# Changing a minibinder against a DUF2147 domain-containing protein

The target is a DUF2147 domain-containing protein from Bacteria candidate phyla.

Target sequence: MLLGTAILFLSFPAGAKSNSPAGSWKTIDDKTGEPKGVVEIWEEKGVLYGKIIETVEKPKDGKPKICDKCEGALKNAPILGLRIIWNLKKDGSEWNGGWILDPDNGKIYRAKMSLLNDGSELEVRGYIGFSFIGRSQVWKRVE

Starting minibinder: MSEDEFYDLAEDMFENPDTEEERQLIAELKEADKMNPKSRKAKKTHKKLLKRLDKLLKGFKKRKKARQ

Here is the predicted structure of the unmutated complex.
């Protein structure tokens, strides 16, 4: 006499963002390891964009922080709400082909990203020309 | 030189190389960029090429200043 055992698959809805960089991310300074702010990444028609939604550094003398080294339309733009990531597209196991703006120096780098640790961390690389000429950070998902 | 100046000069040289040595380095950078960046061989090659890039950027900077 065989007793059949039904195996219940506990199916948890994957967070819609756990397999994508979309979501909110705590950022760190790669030189100091200190928290720097929060970046929100979102997707529009398969393309990723990102903006700063929180900063750790507080306004000085009641004045909002600005990108005083940014150029063109972004010169002196407020850091809070600044769009710093654009045009990333999925390419295999990473998102690439896009750009990242460093608001500290106003410079724009080529960008690529990869999810780490089951989507709880994001490796972000900004580079010039070739991917190994640049800097990387690991951001932690807020959610 | 500062990191910011390094990246500015690198971008300028990659777009407008002056010398055959600079063009050769760019070709080697392209080939090295195809390697798996996590491999020990790639890390070693990238480090070596970055040192050579730093040296050539100093010469590039001097020539750029002389043209001003």
């Amino acid at each position: 006499m065989l007793l059949g055992t039904a195996i219940l698959f506990l199916s948890f809805p994957a967070g819609a963002k756990s397999n994508s960089p979309a979501g909110s991310w705590k950022t760190i300074d790669d030189k100091t390891g200190e928290p720097k702010g929060v970046v929100e990444i979102w997707e529009e028609k398969g393309v990723l964009y990102g903006k700063i939604i929180e900063t750790v550094e507080k306004p000085k003398d009641g004045k909002p922080k600005i990108c005083d080294k940014c150029e063109g339309a972004l010169k002196n733009a407020p850091i809070l709400g600044l769009r710093i990531i654009w045009n990333l597209k999925k390419d295999g196991s990473e998102w690439n082909g896009g750009w990242i703006l460093d608001p500290d120096n106003g410079k724009i780098y080529r960008a690529k990203m990869s999810l780490l640790n089951d989507g709880s961390e994001l490796e972000v690389r900004g580079y010039i020309g070739f991917s190994f000429i640049g800097r990387s950070q690991v951001w932690k998902r807020v959610e | 030189m500062s990191e910011d100046e390094f990246y500015d000069l690198a971008e300028d040289m990659f777009e407008n190389p002056d010398t055959e040595e600079e063009r050769q380095l760019i070709a080697e950078l392209k080939e090295a960029d195809k390697m798996n960046p996590k491999s020990r061989k790639a890390k070693k090659t990238h480090k070596k090429l970055l040192k050579r890039l730093d040296k050539l950027l100093k010469g590039f900077k001097k020539r750029k200043k002389a043209r001003q």

All structures here are predicted, and the binding outcomes are computed from them rather than measured.

## Trial 1

Problem: Describe how the D33G variant binds compared with the starting design, the first incumbent.

Solution: It is predicted to bind far more weakly. Asp33, on the binder's second helix, lies against target Phe130 and Phe132 and hydrogen-bonds to Ser131, including its backbone. Glycine has no side chain and only grazes Phe132, so the change probably removes a polar anchor.

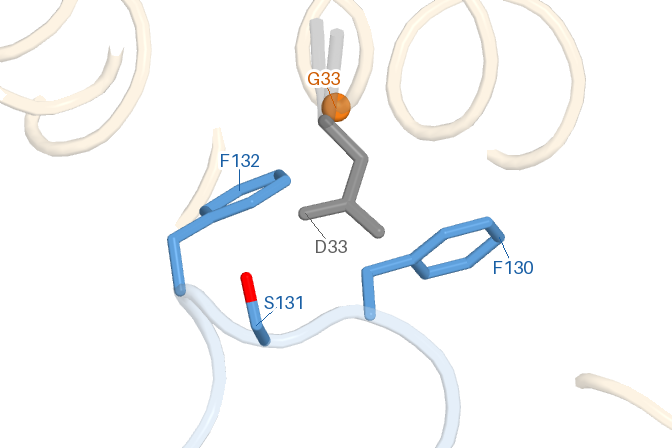
D33G, with the old side chain in gray, the new residue in orange and target Phe130, Ser131 and Phe132 in blue. The close-ups each come from a single predicted structure, whose polar contacts are dashed; the text follows the consensus of the predictions, so the two can differ.

## Trial 2

Problem: Can the variant with Y7L and L29M out-bind the incumbent?

Solution: Yes, in the prediction it can, and both changes carry forward. On the binder's first helix, Leu7 keeps tyrosine's contacts with target Ile128, Ile133 and Gly134 but leaves Tyr109. Binder Met29 meets target Phe130, Phe132 and Ile133, as leucine did.

Elsewhere, binder Asp4 trades contact with target Asn105 for a salt bridge to Arg135. Binder Glu11 and Leu49 reach target Ile128 and Phe132 respectively, while binder Phe14 leaves target Gly129. The helices may settle better against this hydrophobic surface, though the trial cannot credit either change alone.

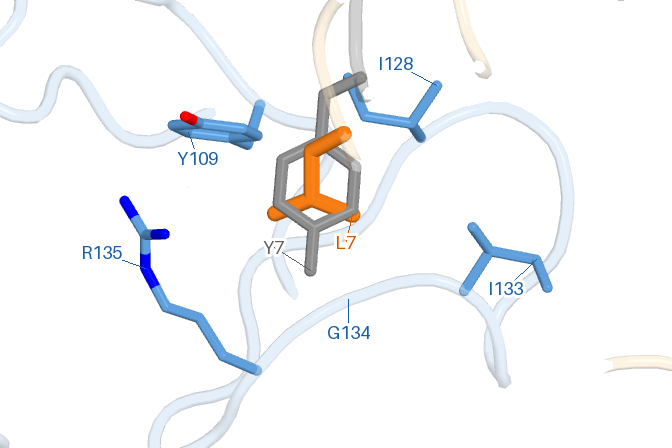
Y7L beside target Tyr109, Ile128, Ile133 and Gly134.

## Trial 3

Problem: Summarise the binding consequence of D4F.

Solution: Predicted binding is greatly reduced. Asp4, on the binder's first helix, forms a salt bridge with target Arg135, despite sitting near the like-charged target Asp102. Phenylalanine cannot supply that bridge, which may matter, but the variant cannot be placed reliably enough to interpret its contacts.

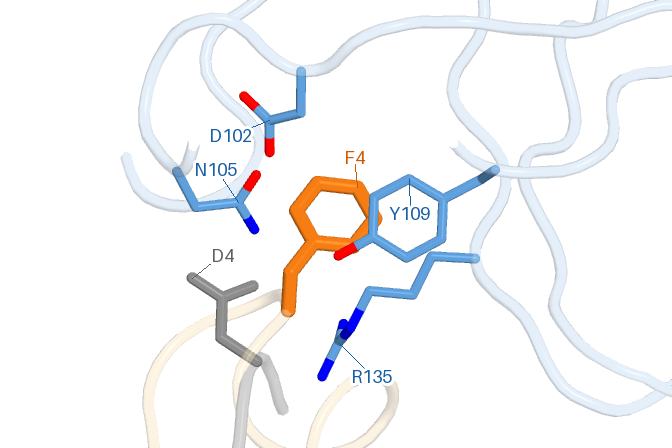
D4F with target Asp102, Asn105, Tyr109 and Arg135.

## Trial 4

Problem: Could you say whether the binder attaches better after E11R?

Solution: Yes, it is predicted to attach better, and this variant becomes the incumbent. Glu11, on the binder's first helix, pairs with target Lys107 and touches Ile128. Arginine gives up the salt bridge, keeps the Ile128 contact and hydrogen-bonds to the backbone of target Ile108. Binder Leu7 also gains contact with target Tyr109. A long hydrogen-bond donor seems to suit this target strand better than an acid does.

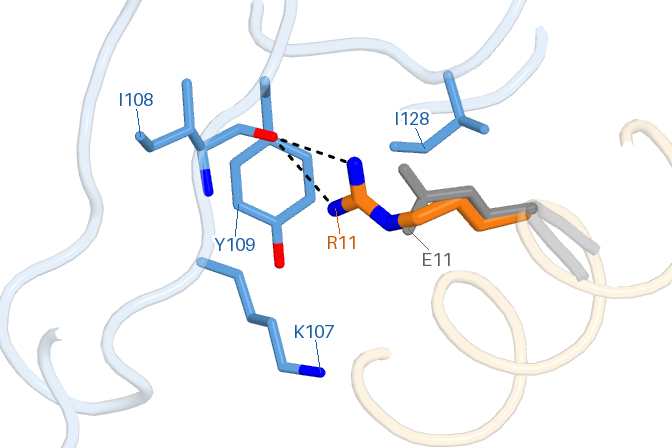
E11R alongside target Lys107, Ile108, Tyr109 and Ile128.

## Trial 5

Problem: Is M29V tolerated without loss of affinity?

Solution: No, much of the predicted affinity is lost, so Met29 stays on the binder's second helix. Valine touches the same target residues, Phe130, Phe132 and Ile133. Meanwhile, binder Leu7 loses target Ile128 and binder Leu50 gains target Phe132. The short, branched side chain may shift how the helices sit, though the contacts hardly explain so large a drop.

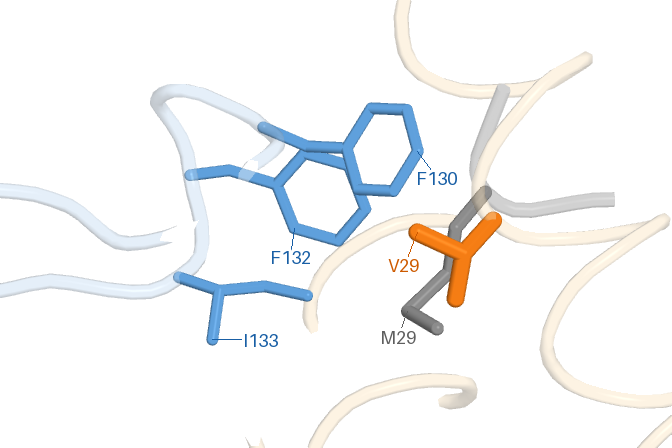
M29V with target Phe130, Phe132 and Ile133.

## Trial 6

Problem: Describe how the variant with L7M and D33L binds compared with the incumbent.

Solution: It binds far more weakly in the model. Binder Met7 keeps leucine's contacts except target Arg135. Binder Leu33 still rests against target Phe130 and Phe132 but cannot hydrogen-bond to Ser131. That loss echoes D33G and is a plausible cause, although the two changes are not separated.

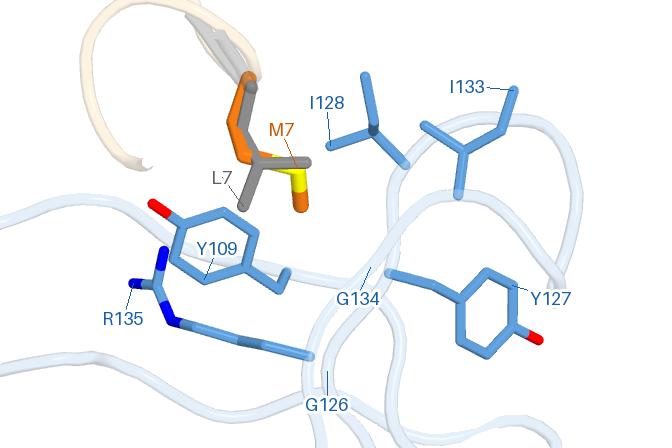
L7M among target Tyr109, Ile128, Ile133, Gly134 and Arg135.

## Trial 7

Problem: Can the variant with F14H and L50M out-bind the incumbent?

Solution: No, its predicted binding falls far short. Phe14, on the binder's first helix, covers target Ile128, Phe130 and Ile133, whereas the smaller, more polar histidine meets Gly129 and Phe130. On the binder's third helix, Met50 keeps target Ile133 and adds Phe132. Losing aromatic packing against the isoleucines is the likelier cost, but either change could contribute.

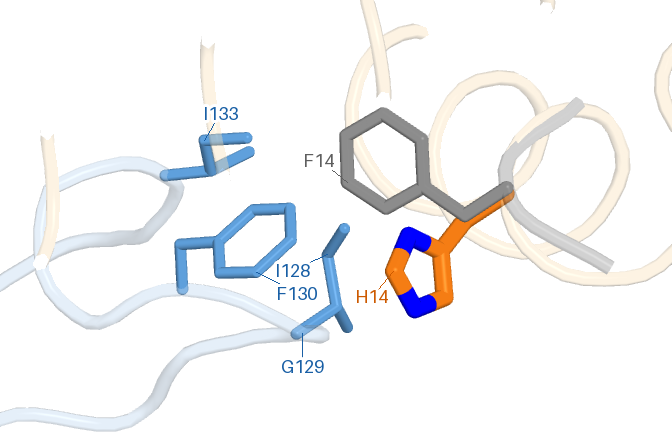
F14H next to target Ile128, Gly129, Phe130 and Ile133.

## Trial 8

Problem: Summarise the binding consequence of R11W together with D33K.

Solution: Computed binding is sharply reduced. Binder Trp11 touches target Ile128 but lacks the bond to the Ile108 backbone. Binder Lys33 retains only target Phe130, losing Ser131 and Phe132. Binder Leu7 and Leu50 also part from target Ile128 and Ile133 respectively, and binder Glu3 comes near the like-charged target Asp30. Both changes remove hydrogen bonds, so both may share the blame.

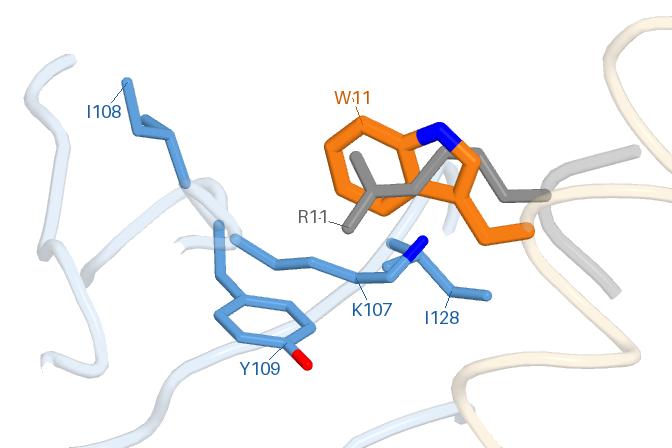
R11W with target Lys107, Ile108, Tyr109 and Ile128.

## Trial 9

Problem: Does the binder attach better after R11A?

Solution: No, it is expected to attach less well. Binder Ala11 still touches target Ile128, but its methyl group cannot hydrogen-bond to the Ile108 backbone. Binder Glu3 again approaches target Asp30. This single change supports the idea that arginine's polar tip adds something beyond packing.

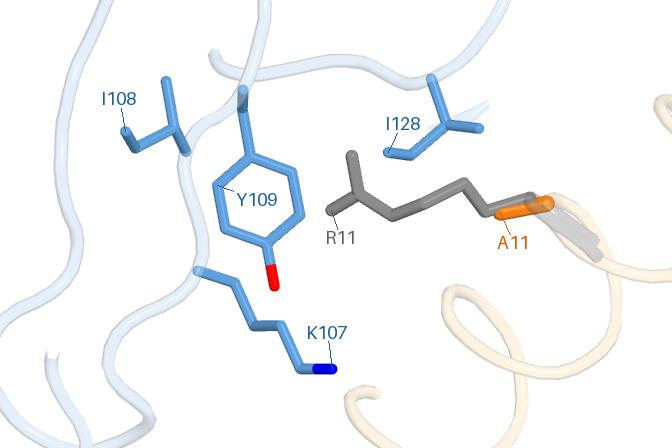
R11A beside target Lys107, Ile108, Tyr109 and Ile128.

## Trial 10

Problem: Is M29F tolerated without loss of affinity?

Solution: No, predicted affinity drops steeply. Binder Phe29 meets target Phe130, Phe132 and Ile133 just as methionine does, but nearby binder Asp33 loses its hydrogen bonds to target Ser131 and its contact with Phe132. The rigid ring may push this target loop away from its polar anchor. Together with M29V, this suggests that shape matters here as well as hydrophobicity.

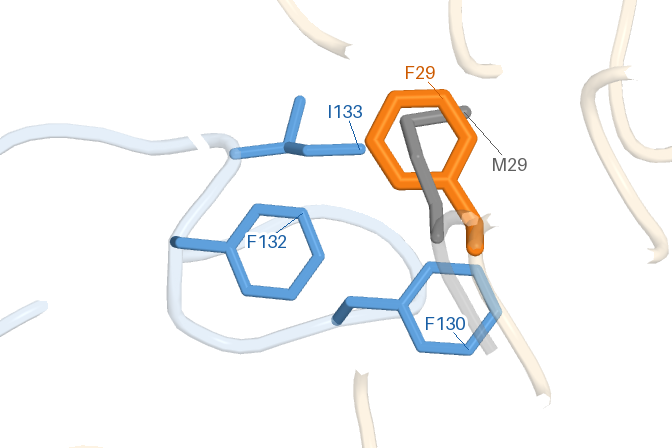
M29F alongside target Phe130, Phe132 and Ile133.

## Trial 11

Problem: Describe how the variant with L7Q and R11Y binds compared with the incumbent.

Solution: Its modelled binding is far weaker. Binder Gln7 keeps target Ile128 and Arg135 but loses Tyr109, Ile133 and Gly134. Binder Tyr11 lies against target Lys107, Tyr109 and Ile128 without bonding to the Ile108 backbone. Binder Asp4 no longer sits near target Asp102, yet that relief apparently cannot offset a polar side chain in a hydrophobic patch combined with a missing hydrogen bond.

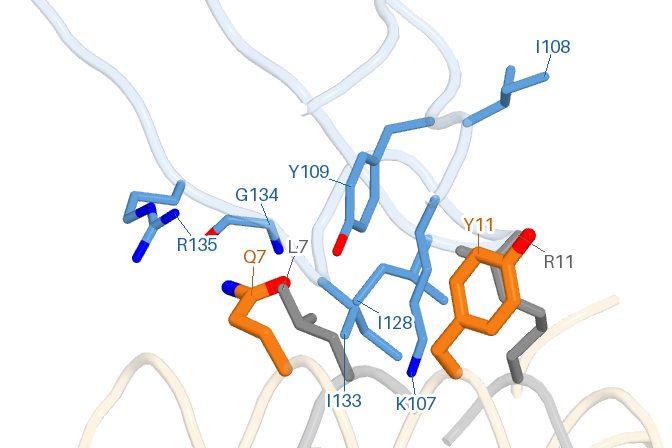
L7Q and R11Y with target Lys107, Ile108, Tyr109, Ile128, Ile133 and Arg135.

## Trial 12

Problem: Can the variant with E3Q and H46L out-bind the incumbent?

Solution: No, it is predicted to fall far short. On the binder's first helix, neutral Gln3 still touches target Arg135 but loses glutamate's salt bridge. On the third helix, Leu46 meets target Phe132 as histidine does. However, binder Leu49 loses that same ring, and binder Asp33 loses its hydrogen bonds to target Ser131. The missing charge, the altered loop contacts or both could be responsible.

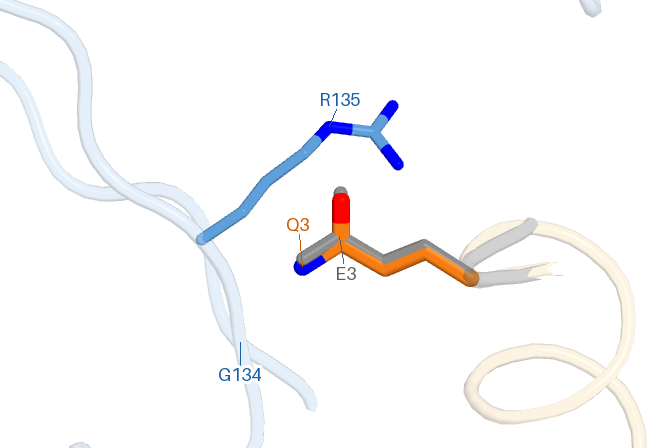
E3Q next to target Gly134 and Arg135.

## Trial 13

Problem: Summarise the binding consequence of D8Q together with D33I.

Solution: Predicted binding is much reduced. Asp8, on the binder's first helix, forms a salt bridge with target Lys107, which glutamine only brushes. Binder Ile33 keeps target Phe130 and Phe132 but forfeits the Ser131 hydrogen bonds, and binder Leu7 loses target Tyr109. Packing alone again seems insufficient at position 33, though D8Q may add to the loss.

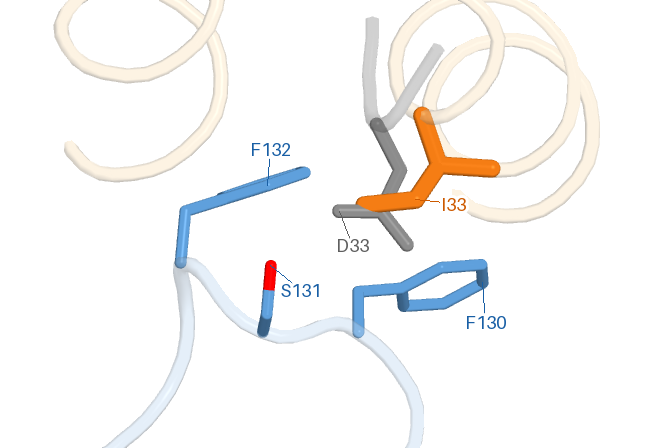
D33I beside target Phe130, Ser131 and Phe132.

## Trial 14

Problem: Could you say whether the binder attaches better after L7Y?

Solution: No, it attaches less well in the prediction. The restored binder Tyr7 touches target Ile128, Ile133 and Gly134 but lacks leucine's contacts with Tyr109 and Arg135. Binder Phe14 regains target Gly129, while binder Asp4 moves away from target Asp102 and loses its bridge to Arg135. This reversal suggests that leucine contributes to the gain in trial 2, perhaps because its smaller size lets that bridge form.

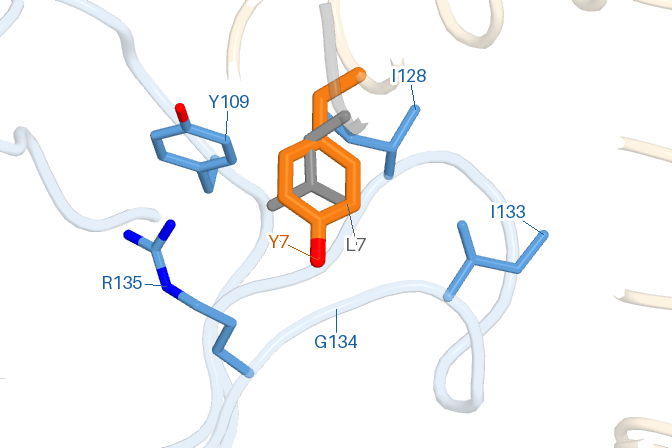
L7Y among target Tyr109, Ile128, Ile133, Gly134 and Arg135.

## Trial 15

Problem: Is R11V tolerated without loss of affinity?

Solution: No, the computed loss is large. Binder Val11 keeps target Ile128 but not the bond to the Ile108 backbone, and binder Leu7 loses target Ile128 and Gly134. New packing of binder Asp8 against target Lys107, and of binder Leu50 against target Phe132, does not compensate. Alanine lacks the same bond and costs less, so valine's branched shape, which suits helices poorly, may be an added burden.

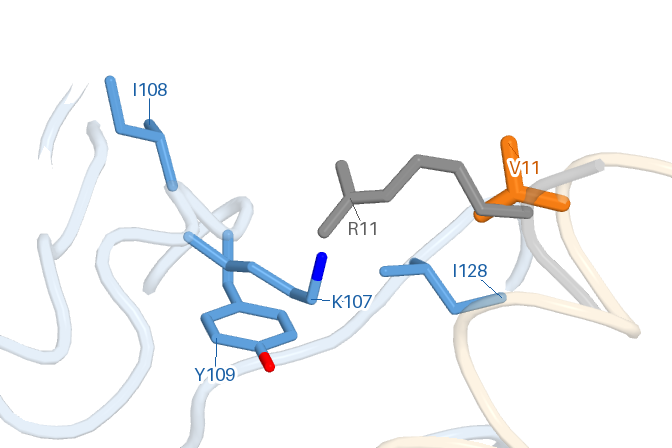
R11V with target Lys107, Ile108, Tyr109 and Ile128.

## Trial 16

Problem: Describe how the variant with E3R and R11W binds compared with the incumbent.

Solution: It is predicted to bind far more weakly. Binder Arg3 still touches target Arg135, but a positive side chain now replaces the acid of the salt bridge. Binder Trp11 spreads over target Lys107, Ile108 and Ile128 without the backbone hydrogen bond, and binder Leu7 loses target Tyr109. Broader packing seems a poor substitute for these polar contacts, though neither change is tested alone.

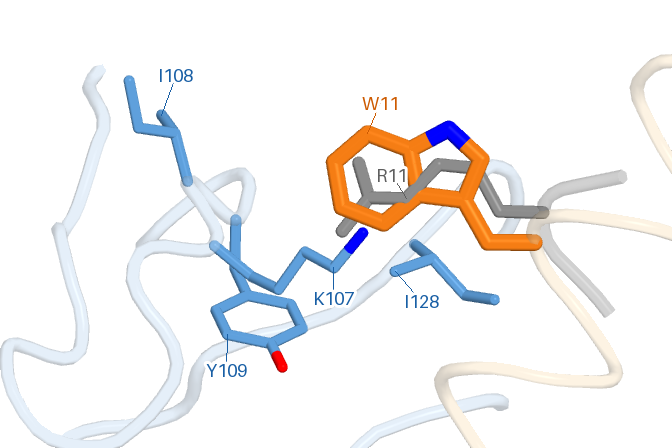
R11W alongside target Lys107, Ile108, Tyr109 and Ile128.

## The final design and what the target wants

The best design is the incumbent from trial 4, carrying Y7L, E11R and L29M. It is predicted to bind far better than the start, and its interface is modelled with confidence.

Final sequence: MSEDEFLDLARDMFENPDTEEERQLIAEMKEADKMNPKSRKAKKTHKKLLKRLDKLLKGFKKRKKARQ

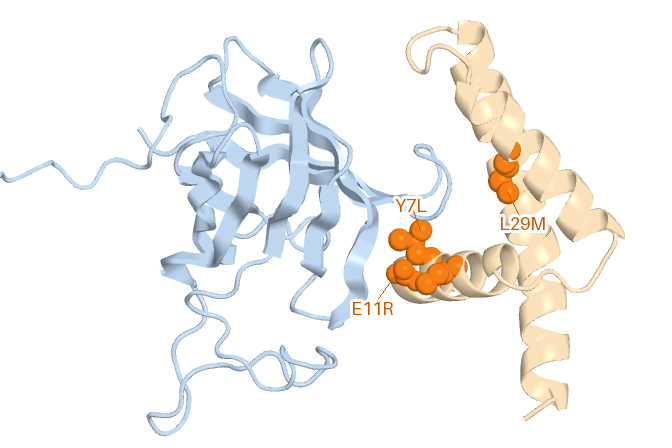
The whole final complex, with the target in pale blue, the binder in pale orange and the side chains that differ from the start as orange spheres.

The predictions favor a hydrophobic binder face fitted around target Ile128, Phe130, Phe132 and Ile133. Binder Leu7, Phe14 and Met29 supply much of it, with His46, Leu49, Leu50 and Leu53 adding contacts from the third helix. Leucine fares better than tyrosine at position 7, and flexible methionine far better than valine or phenylalanine at position 29.

Around that face, they favor well-placed polar side chains: binder Asp33 bonding to target Ser131, binder Arg11 reaching the backbone of target Ile108, and binder Asp4 pairing with target Arg135. Binder Glu3 and Asp8, which pair with target Arg135 and Lys107 respectively, also look worth keeping, although the evidence for them, as for binder Phe14 and His46, comes from paired changes.

The predictions argue against replacing these polar anchors with hydrophobic residues, stripping the side chain from position 33, or introducing shapes that keep their own contacts while disturbing those of their neighbors.